# Nanobody edits against a TrkA-C domain protein from Thermoanaerobacterium

The chemical problem here is a greasy patch with a charged rim. The target is a TrkA-C domain-containing protein from Thermoanaerobacterium, and the binder is a nanobody of 118 residues. The surface it faces is built mostly from strands carrying leucine and valine, with lysines and a glutamate close by and a short loop of isoleucine, proline, lysine and glycine at one side. A binder has to cover the greasy part without burying a charge badly, and still find suitable partners for the charged groups at the edge.

Everything below, structures and outcomes alike, was computed by a structure prediction model; nobody measured binding.

Target sequence: MANVDESDDVAKILFEMPVAVGSFVDGKKLKDIEWPHSCLVVGIKRGGKEIIPKGNTKILAGDYIVLLGNEKDVVDIKNNIRKMTEI

Starting nanobody sequence: QVQLVETGGGLVQPGGSLKLSCAASGSTSNIILMGWYRQAPGKQRELVATMVLERPLYSEDSVKGRFTISRDNAKNTVYLQMNSLKPEDTAVYYCNANKNPVLGEEYWGQGTQVTVSS

Structure prediction before any mutation:
């Protein structure tokens, strides 16, 4: 009876974040980085190509990290990611 | 706890078409990536096409313009429309689902055979 409003219809979006030379994540494996719990890494764009990520995949400067997150959380996710991908 | 069942494989002549289906069941709410891989005899399994939610993310160069990945969200089903088939496309096609690529939370179907031969 109390479950009439139970809905998982949360809008999700894909967005990309560039990786700066010398940033914290430059040269690190995806599994060794503490990603915000509110997002998932679903791709890496490198040199015009798309890479399907794995835990052992290293991030390199010039990459775009492709992230999936809830639309309502995107500003907070981007702020947290910038701390790792910018100088 | 995810089961993937591929259907739609078979024997087809060069230039023909097939549509593969992959139905996901079980704990499917957190599946983020779904896609297709293929393995020809004596070769390594290779990625054919993948999508994130409803967005195609990747297609292997040799199938671009011929293969189209799509999804029916209501049925947790992903499709691979295969047109202009060539003998080189002969392989076992596997469905893959992934809940978290970084953590490697992925699942595989048992595969469906596609044979392109006169």
């Amino acid at each position: 009876m109390a479950n009439v409003d139970e809905s998982d219809d949360v809008a999700k979006i894909l967005f990309e974040m560039p990786v700066a030379v010398g940033s914290f994540v430059d040269g690190k494996k995806l599994k060794d980085i503490e990603w915000p719990h509110s997002c998932l890494v679903v791709g890496i764009k490198r040199g015009g190509k798309e890479i399907i990520p794995k835990g052992n995949t290293k991030i390199l400067a010039g990459d775009y990290i492709v992230l999936l997150g809830n639309e309502k959380d995107v500003v907070d996710i981007k702020n947290n990611i910038r701390k790792m991908t910018e100088i | 706890q995810v089961q993937l069942v591929e259907t739609g494989g078979g024997l087809v002549q060069p230039g023909g078409s097939l549509k593969l289906s992959c139905a996901a069941s079980g704990s499917t709410s957190n599946i983020i990536l779904m896609g297709w891989y293929r393995q020809a005899p004596g070769k390594q399994r290779e990625l054919v096409a993948t999508m994130v939610l409803e967005r195609p993310l990747y297609s292997e160069d040799s199938v671009k313009g011929r293969f189209t990945i799509s999804r029916d969200n209501a049925k947790n089903t992903v499709y691979l429309q295969m047109n202009s088939l060539k003998p080189e496309d002969t392989a076992v096609y596997y469905c893959n689902a992934n809940k978290n690529p970084v953590l490697g939370e992925e699942y595989w179907g048992q595969g469906t055979q596609v044979t392109v031969s006169s």

Numbering runs straight along each chain, so it will not match the usual antibody schemes. On the target, L14, L40, V41, V42 and L68 form the greasy strand surface, L30 and K31 sit on a helix, K12, K45 and E50 supply charge, and I52, P53, K54 and G55 make up the loop. In the starting model, the nanobody's CDR1 (I32, L33) and CDR2 (T50, V52, L53, R55) covered much of the strand surface and I52. Its CDR3 (N100, P101, V102) reached L40, V41, the helix and the loop. "The template" below means the best design so far, and each trial is compared with it.

## Trial 1: R to Y at position 55, V to L at position 102

Both edits were made together. In the template, R55 in CDR2 lay against the target's L14. V102 in CDR3 touched L30, K31 and V41, and its backbone hydrogen-bonded with the backbone of the target's G55.

The predicted effect was negative, so the template stayed as it was. Y55 still met L14. L102 kept L30 and V41 and touched G55, but the contact with K31 and the backbone hydrogen bond were no longer seen. Leucine is larger than valine and may have fitted less comfortably there, though the pair cannot be separated.

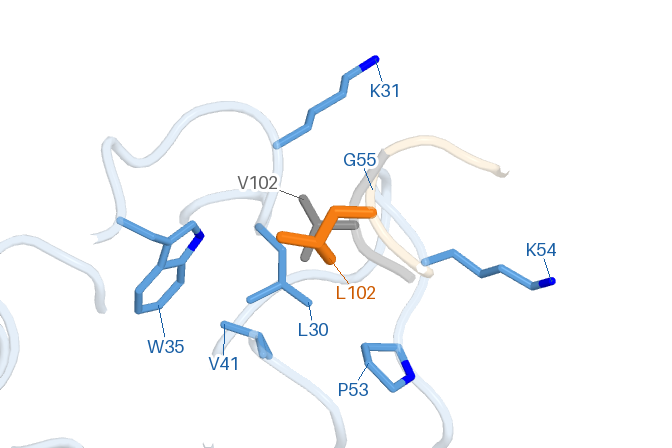
Close-up of V to L at position 102, with the old side chain in gray, the new one in orange and target residues L30, K31, W35, V41, P53, K54 and G55 in blue. Only one of the repeated predictions is pictured each time, with dashes for its possible hydrogen bonds; a bond that most other predictions lack is treated as absent in the text.

## Trial 2: N to G at position 30

N30 sits in CDR1 and had no steady contact with the target. The edit removed its side chain altogether.

The predicted effect was neutral, and the template was kept. G30 had no steady contact either, which fits a position that takes little part in the interface.

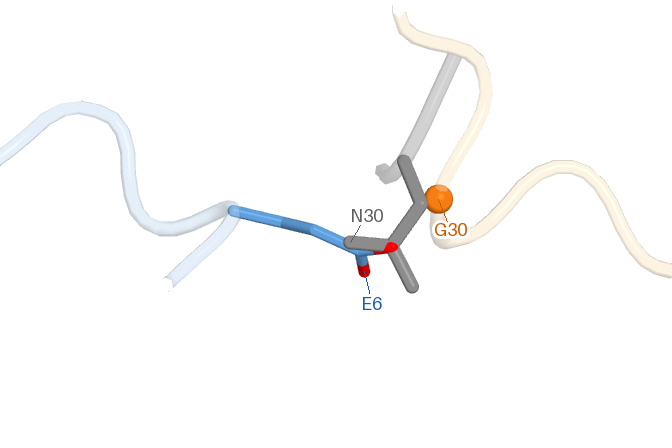
Close-up of N to G at position 30, with target residue E6 drawn.

## Trial 3: L to Q at position 57

L57, late in CDR2, made only slight contact with the target's V42, E50 and I52. The edit swapped a greasy side chain for a polar one of similar length.

This variant was predicted to bind better, and it became the template. The side chain of Q57 hydrogen-bonded to E50 and to the backbone of V42, and it also rested against I52. Nearby, the binder's R55 gained a salt bridge with E50. A polar side chain probably suits the neighborhood of a charged glutamate better than leucine does.

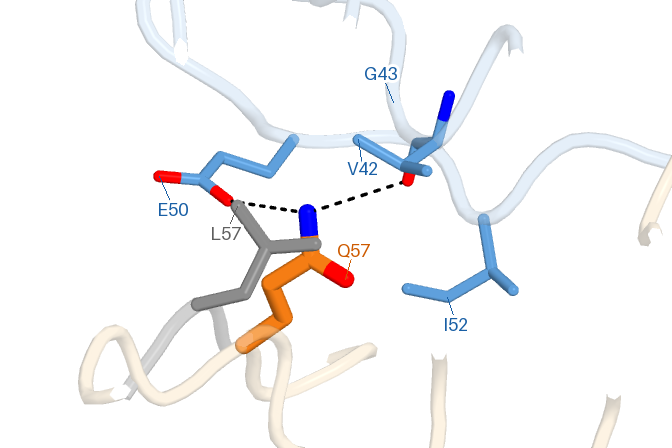
Close-up of L to Q at position 57, with target residues V42, G43, E50 and I52 drawn.

## Trial 4: I to V at position 32

I32 in CDR1 lay against the target's L40 and L68. Valine keeps the greasy character and is slightly smaller.

The edit was predicted to improve binding, so V32 was carried forward into the template. It touched the same two leucines as before, so the contacts alone do not explain the gain. One possibility is that the smaller side chain fits this spot with less crowding.

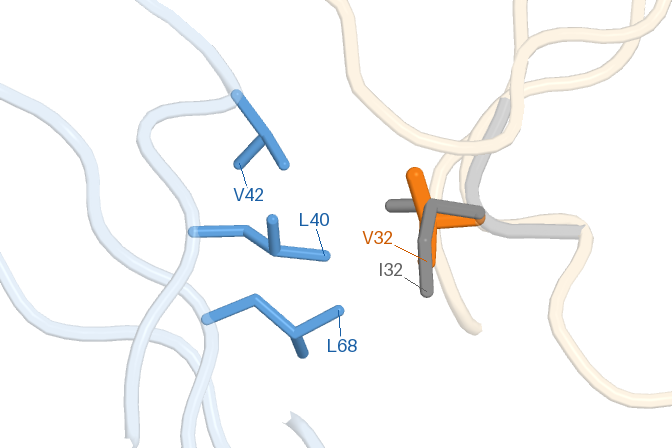
Close-up of I to V at position 32, with target residues L40, V42 and L68 drawn.

## Trial 5: S to P at position 29

S29, also in CDR1, had no steady contact with the target.

No real change was predicted, and the template stood. P29 came just within reach of the target's E6. Elsewhere, the side chain of Q57 hydrogen-bonded to the backbone of V42 and met I52, while the binder's L53 lost its contact with I13. These small rearrangements apparently came to nothing overall.

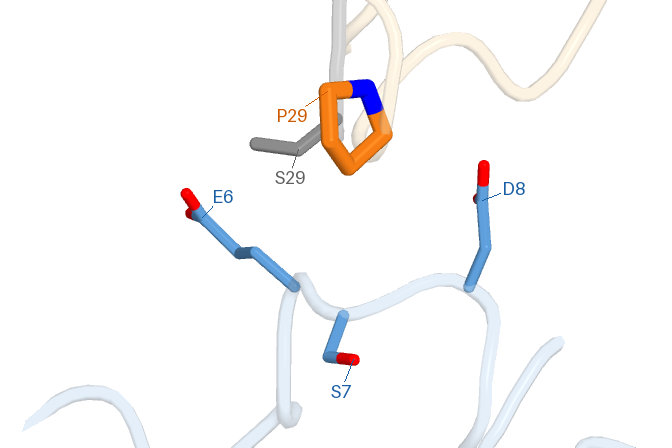
Close-up of S to P at position 29, with target residues E6, S7 and D8 drawn.

## Trial 6: L to Q at position 33

L33 in CDR1 covered part of the target's V42. The edit put a polar amide in its place, the same kind of side chain that replaced leucine at position 57.

Here the variant was predicted to bind worse, and the template did not change. Q33 lost V42 and only grazed I52, and the binder's P101 lost its contact with P53. Glutamine is probably too polar to replace leucine against a greasy valine.

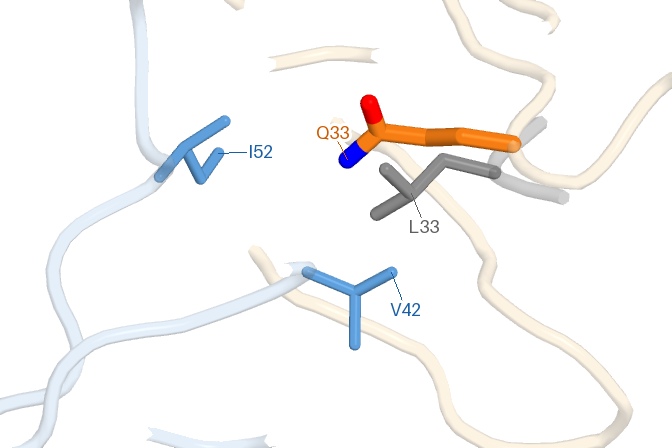
Close-up of L to Q at position 33, with target residues V42 and I52 drawn.

## Trial 7: V to M at position 32

V32 was by now the template residue, resting against the target's L40 and L68. Methionine is also greasy, but longer.

The predicted effect was negative, and V32 stayed. M32 met the same two leucines, so the contacts do not account for the loss. Size is a plausible reason, since the longer side chain may be harder to fit.

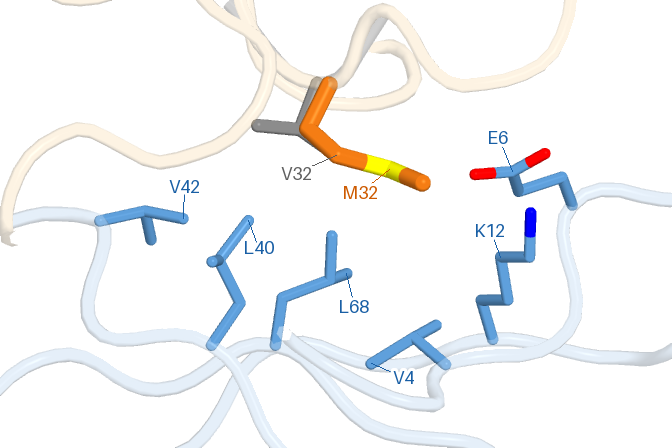
Close-up of V to M at position 32, with target residues V4, E6, K12, L40, V42 and L68 drawn.

## Trial 8: L to F at position 53, Q to K at position 57

These two CDR2 edits were made together. L53 touched the target's K12, I13, L14 and L68. Q57 lay along E50 and hydrogen-bonded to it.

The double edit was predicted to bind better, and both changes entered the template. F53 kept K12, L14 and L68. K57 stayed against E50, hydrogen-bonded through its side chain to the E50 backbone, and also met I52. The whole nanobody shifted: V32 gained V42, while L33 lost its firm contact with V42, and L47 and T50 lost I52. A positive lysine suits a negative glutamate, and phenylalanine offers a broad greasy face, but the trial does not show how much each edit contributed.

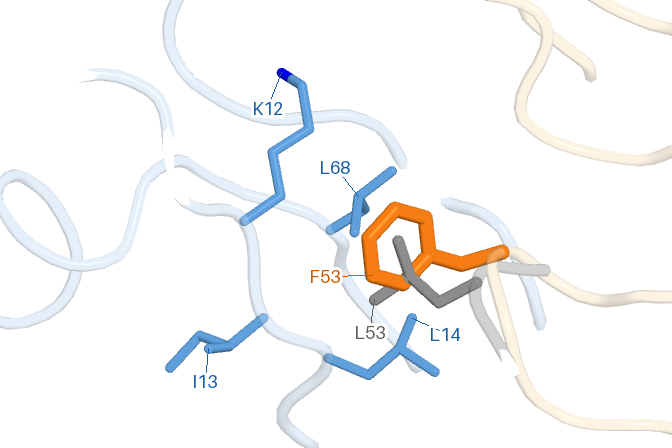
Close-up of L to F at position 53, with target residues K12, I13, L14 and L68 drawn.

## Trial 9: V to D at position 102

V102 still touched the target's L30, K31 and V41, with its backbone hydrogen-bonded to that of G55. Aspartate is close to valine in size but carries a negative charge.

The predicted effect was strongly negative, and the template was kept. The nanobody shifted, D102 ended up against W35, and its earlier contacts were gone, as was N100's contact with L40. The binder's E106 did form a salt bridge with K54, but that did not rescue the variant. A charged group is likely a poor substitute where valine had met L30 and V41.

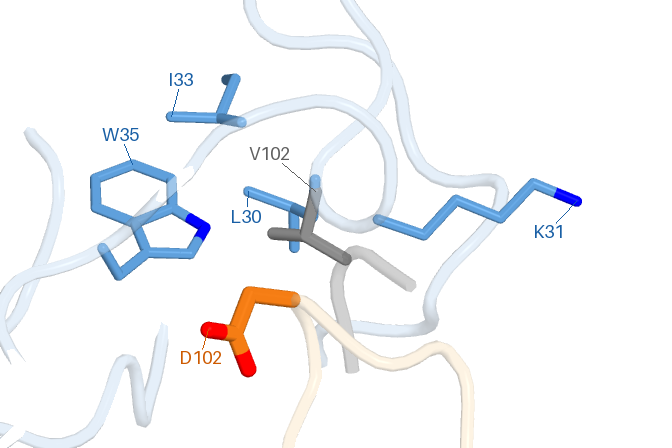
Close-up of V to D at position 102, with the old binder laid onto the new pose and target residues L30, K31, I33 and W35 drawn.

## Trial 10: L to Q at position 33, F to Y at position 53

In this pair, L33 had only light contact with the target's V42 and I52, while F53 covered K12, L14 and L68.

The pair was predicted to bind far worse, leaving the template unchanged. Q33 kept only a faint touch on I52, Y53 lost L14, and the nanobody shifted. Both edits add polarity beside greasy residues, which may be the cause. L33Q had also been negative alone on an earlier template, but F53Y was never tested by itself, so its share is unknown.

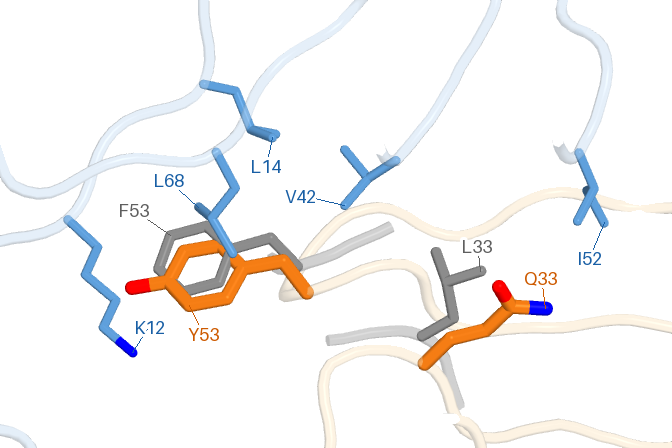
Close-up of F to Y at position 53 and L to Q at position 33, with target residues K12, L14, V42, I52 and L68 drawn.

## Trial 11: N to H at position 100

N100 in CDR3 rested on the target's L40. Histidine is larger and has an aromatic ring.

The outcome was predicted to be about the same, and N100 stayed in the template. H100 held the contact with L40, although V102 lost V41. Either side chain seems able to cover this leucine.

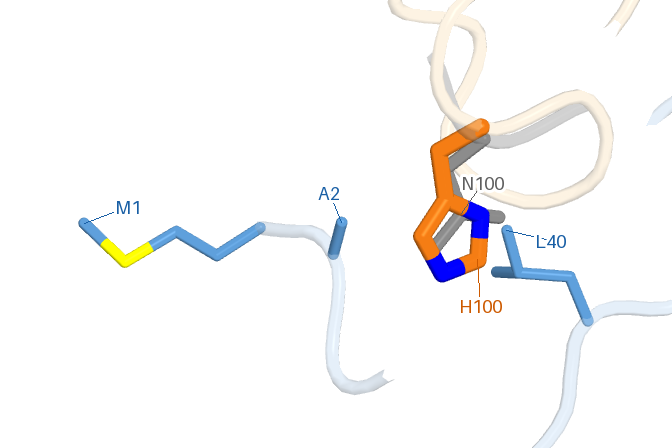
Close-up of N to H at position 100, with target residues M1, A2 and L40 drawn.

## Trial 12: V to K at position 102

This edit gave position 102 a positive charge, in place of the valine that met L30, K31 and V41 and shared a backbone hydrogen bond with G55.

It was predicted to bind far worse, and V102 remained. K102 touched L30 and W35 and kept the backbone hydrogen bond with G55, but lost K31 and V41. That bond was evidently not enough to hold the prediction up. A lysine placed near the target's own K31 is likely to be unwelcome.

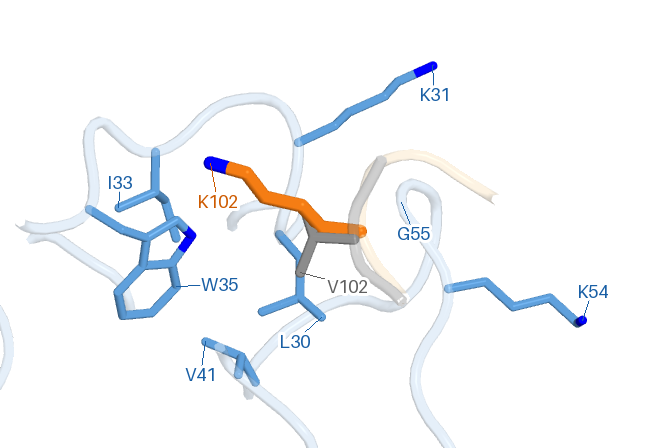
Close-up of V to K at position 102, with target residues L30, K31, I33, W35, V41, K54 and G55 drawn.

## Trial 13: P to A at position 101

P101 in CDR3 sat against the target's P53. Alanine is smaller but still nonpolar.

A large negative effect was predicted, and the template kept its proline. The contacts do not explain this. A101 still met P53 and gained a backbone hydrogen bond with G55, L33 gained V42 and I52, and E106 formed a salt bridge with K54. A longer list of contacts, then, does not guarantee a better prediction.

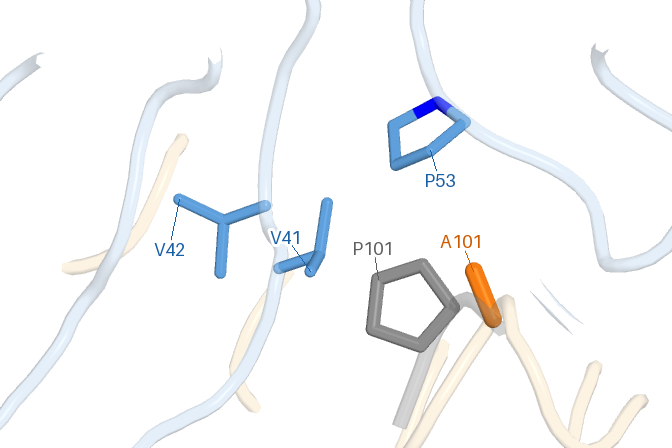
Close-up of P to A at position 101, with target residues V41, V42 and P53 drawn.

## Trial 14: R to H at position 55, V to W at position 102

R55 lay against the target's L14 and formed a salt bridge with E50, though it also sat near K45, which has the same charge. V102 had its usual contacts with L30, K31 and V41 and its backbone bond with G55.

Together the edits were predicted to bind far worse, and neither was kept. The model could not place this variant on the target with confidence, so its contacts cannot be read. Tryptophan is much bulkier than valine, which may be part of the problem, but the two edits cannot be told apart.

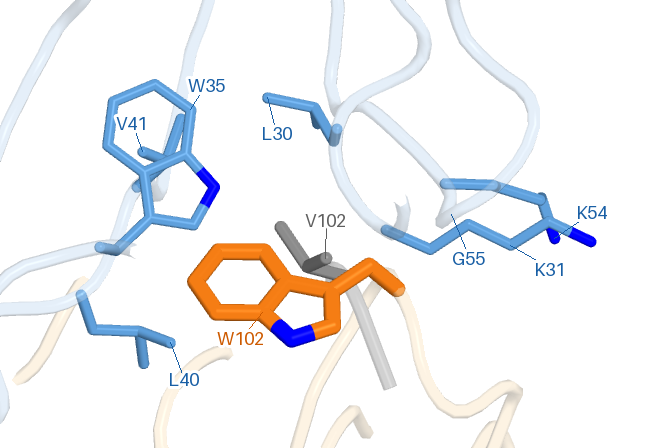
Close-up of V to W at position 102, with target residues L30, K31, W35, L40, V41, K54 and G55 drawn.

## Trial 15: V to K at position 52, V to A at position 102

V52 in CDR2 covered the target's V42, and V102 held its place between the helix, V41 and the loop.

The predicted effect was again strongly negative, and the template was unchanged. Once more the model gave no trustworthy placement, so there are no new contacts to interpret. Both edits reduce the greasy character facing the target, one by adding charge and one by shrinking the side chain, but their shares are unknown.

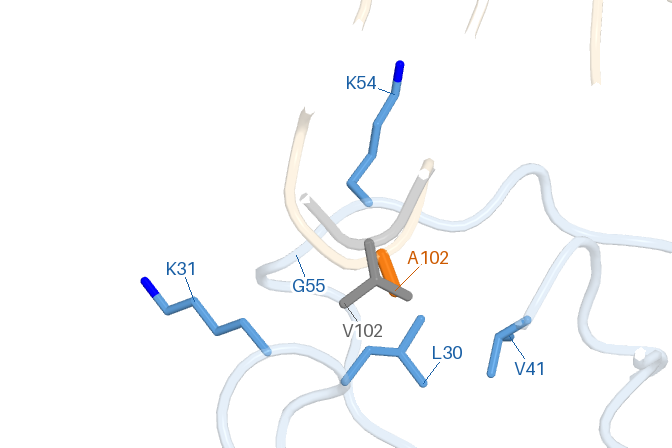
Close-up of V to A at position 102, with target residues L30, K31, V41, K54 and G55 drawn.

## Trial 16: V to L at position 32

V32 now touched the target's L40, V42 and L68. Leucine is greasy too, and one carbon larger.

This variant was predicted to bind far worse, and V32 stayed. L32 kept L40 and V42 but lost L68, and N100 lost its contact with L40. As with methionine, the extra size is the likeliest reason.

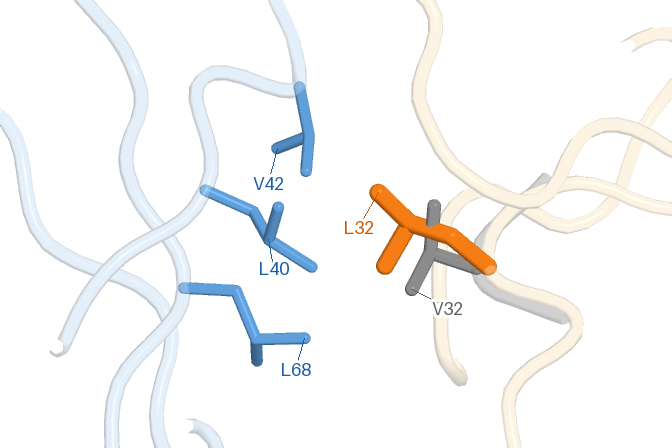
Close-up of V to L at position 32, with target residues L40, V42 and L68 drawn.

## The final design

The best design was the template set in trial 8. It differs from the start at three positions: V32, F53 and K57. It is predicted to bind far better than the starting nanobody, and the model is confident in its interface.

Final nanobody sequence: QVQLVETGGGLVQPGGSLKLSCAASGSTSNIVLMGWYRQAPGKQRELVATMVFERPKYSEDSVKGRFTISRDNAKNTVYLQMNSLKPEDTAVYYCNANKNPVLGEEYWGQGTQVTVSS

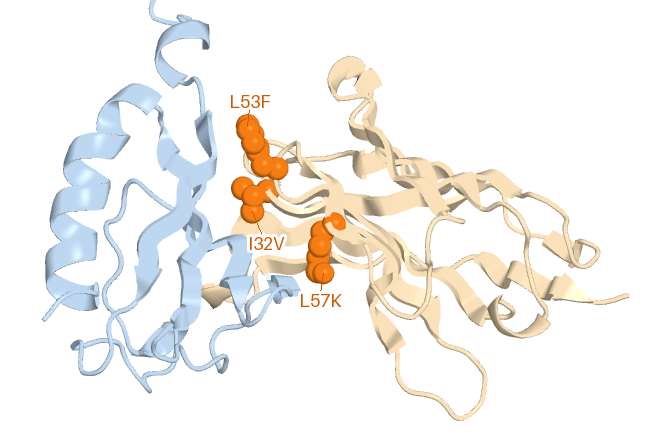
The whole final complex, with the target in pale blue, the binder in pale orange and the side chains that differ from the start as orange spheres.

## What this target wants from a binder

The predictions favor a compact, greasy center. At position 32, facing the target's L40, V42 and L68, they prefer valine to isoleucine, methionine or leucine, so size matters there as well as greasiness. Position 33 favors leucine over glutamine, even though its contacts are light in the final design. Position 53 seems to want a broad greasy side chain over K12, L14 and L68, but phenylalanine arrived alongside K57, and tyrosine was tried only alongside L33Q. V52 covers V42, and the one test of a lysine there came with a second edit, so keeping it greasy is a sensible but unproven choice.

Close to E50 the preference reverses. Position 57 favors a polar side chain over leucine, and lysine is a reasonable choice given the glutamate's charge. R55 can pair with the same glutamate. Both replacements at 55 fared worse, but each came with an edit at 102, so the case for arginine is only suggestive.

In CDR3, V102 looks like the most demanding position. Aspartate and lysine each did far worse there on their own, and leucine, tryptophan and alanine did poorly in pairs. The predictions favor a valine there and warn against charge. P101, against P53, is also best kept, though the contacts do not say why. Position 100 accepts asparagine or histidine over L40, and positions 29 and 30 have little influence.

The broad lesson is to match each side chain to its immediate neighbors: greasy and well sized over the leucines and valines, polar or positive beside E50.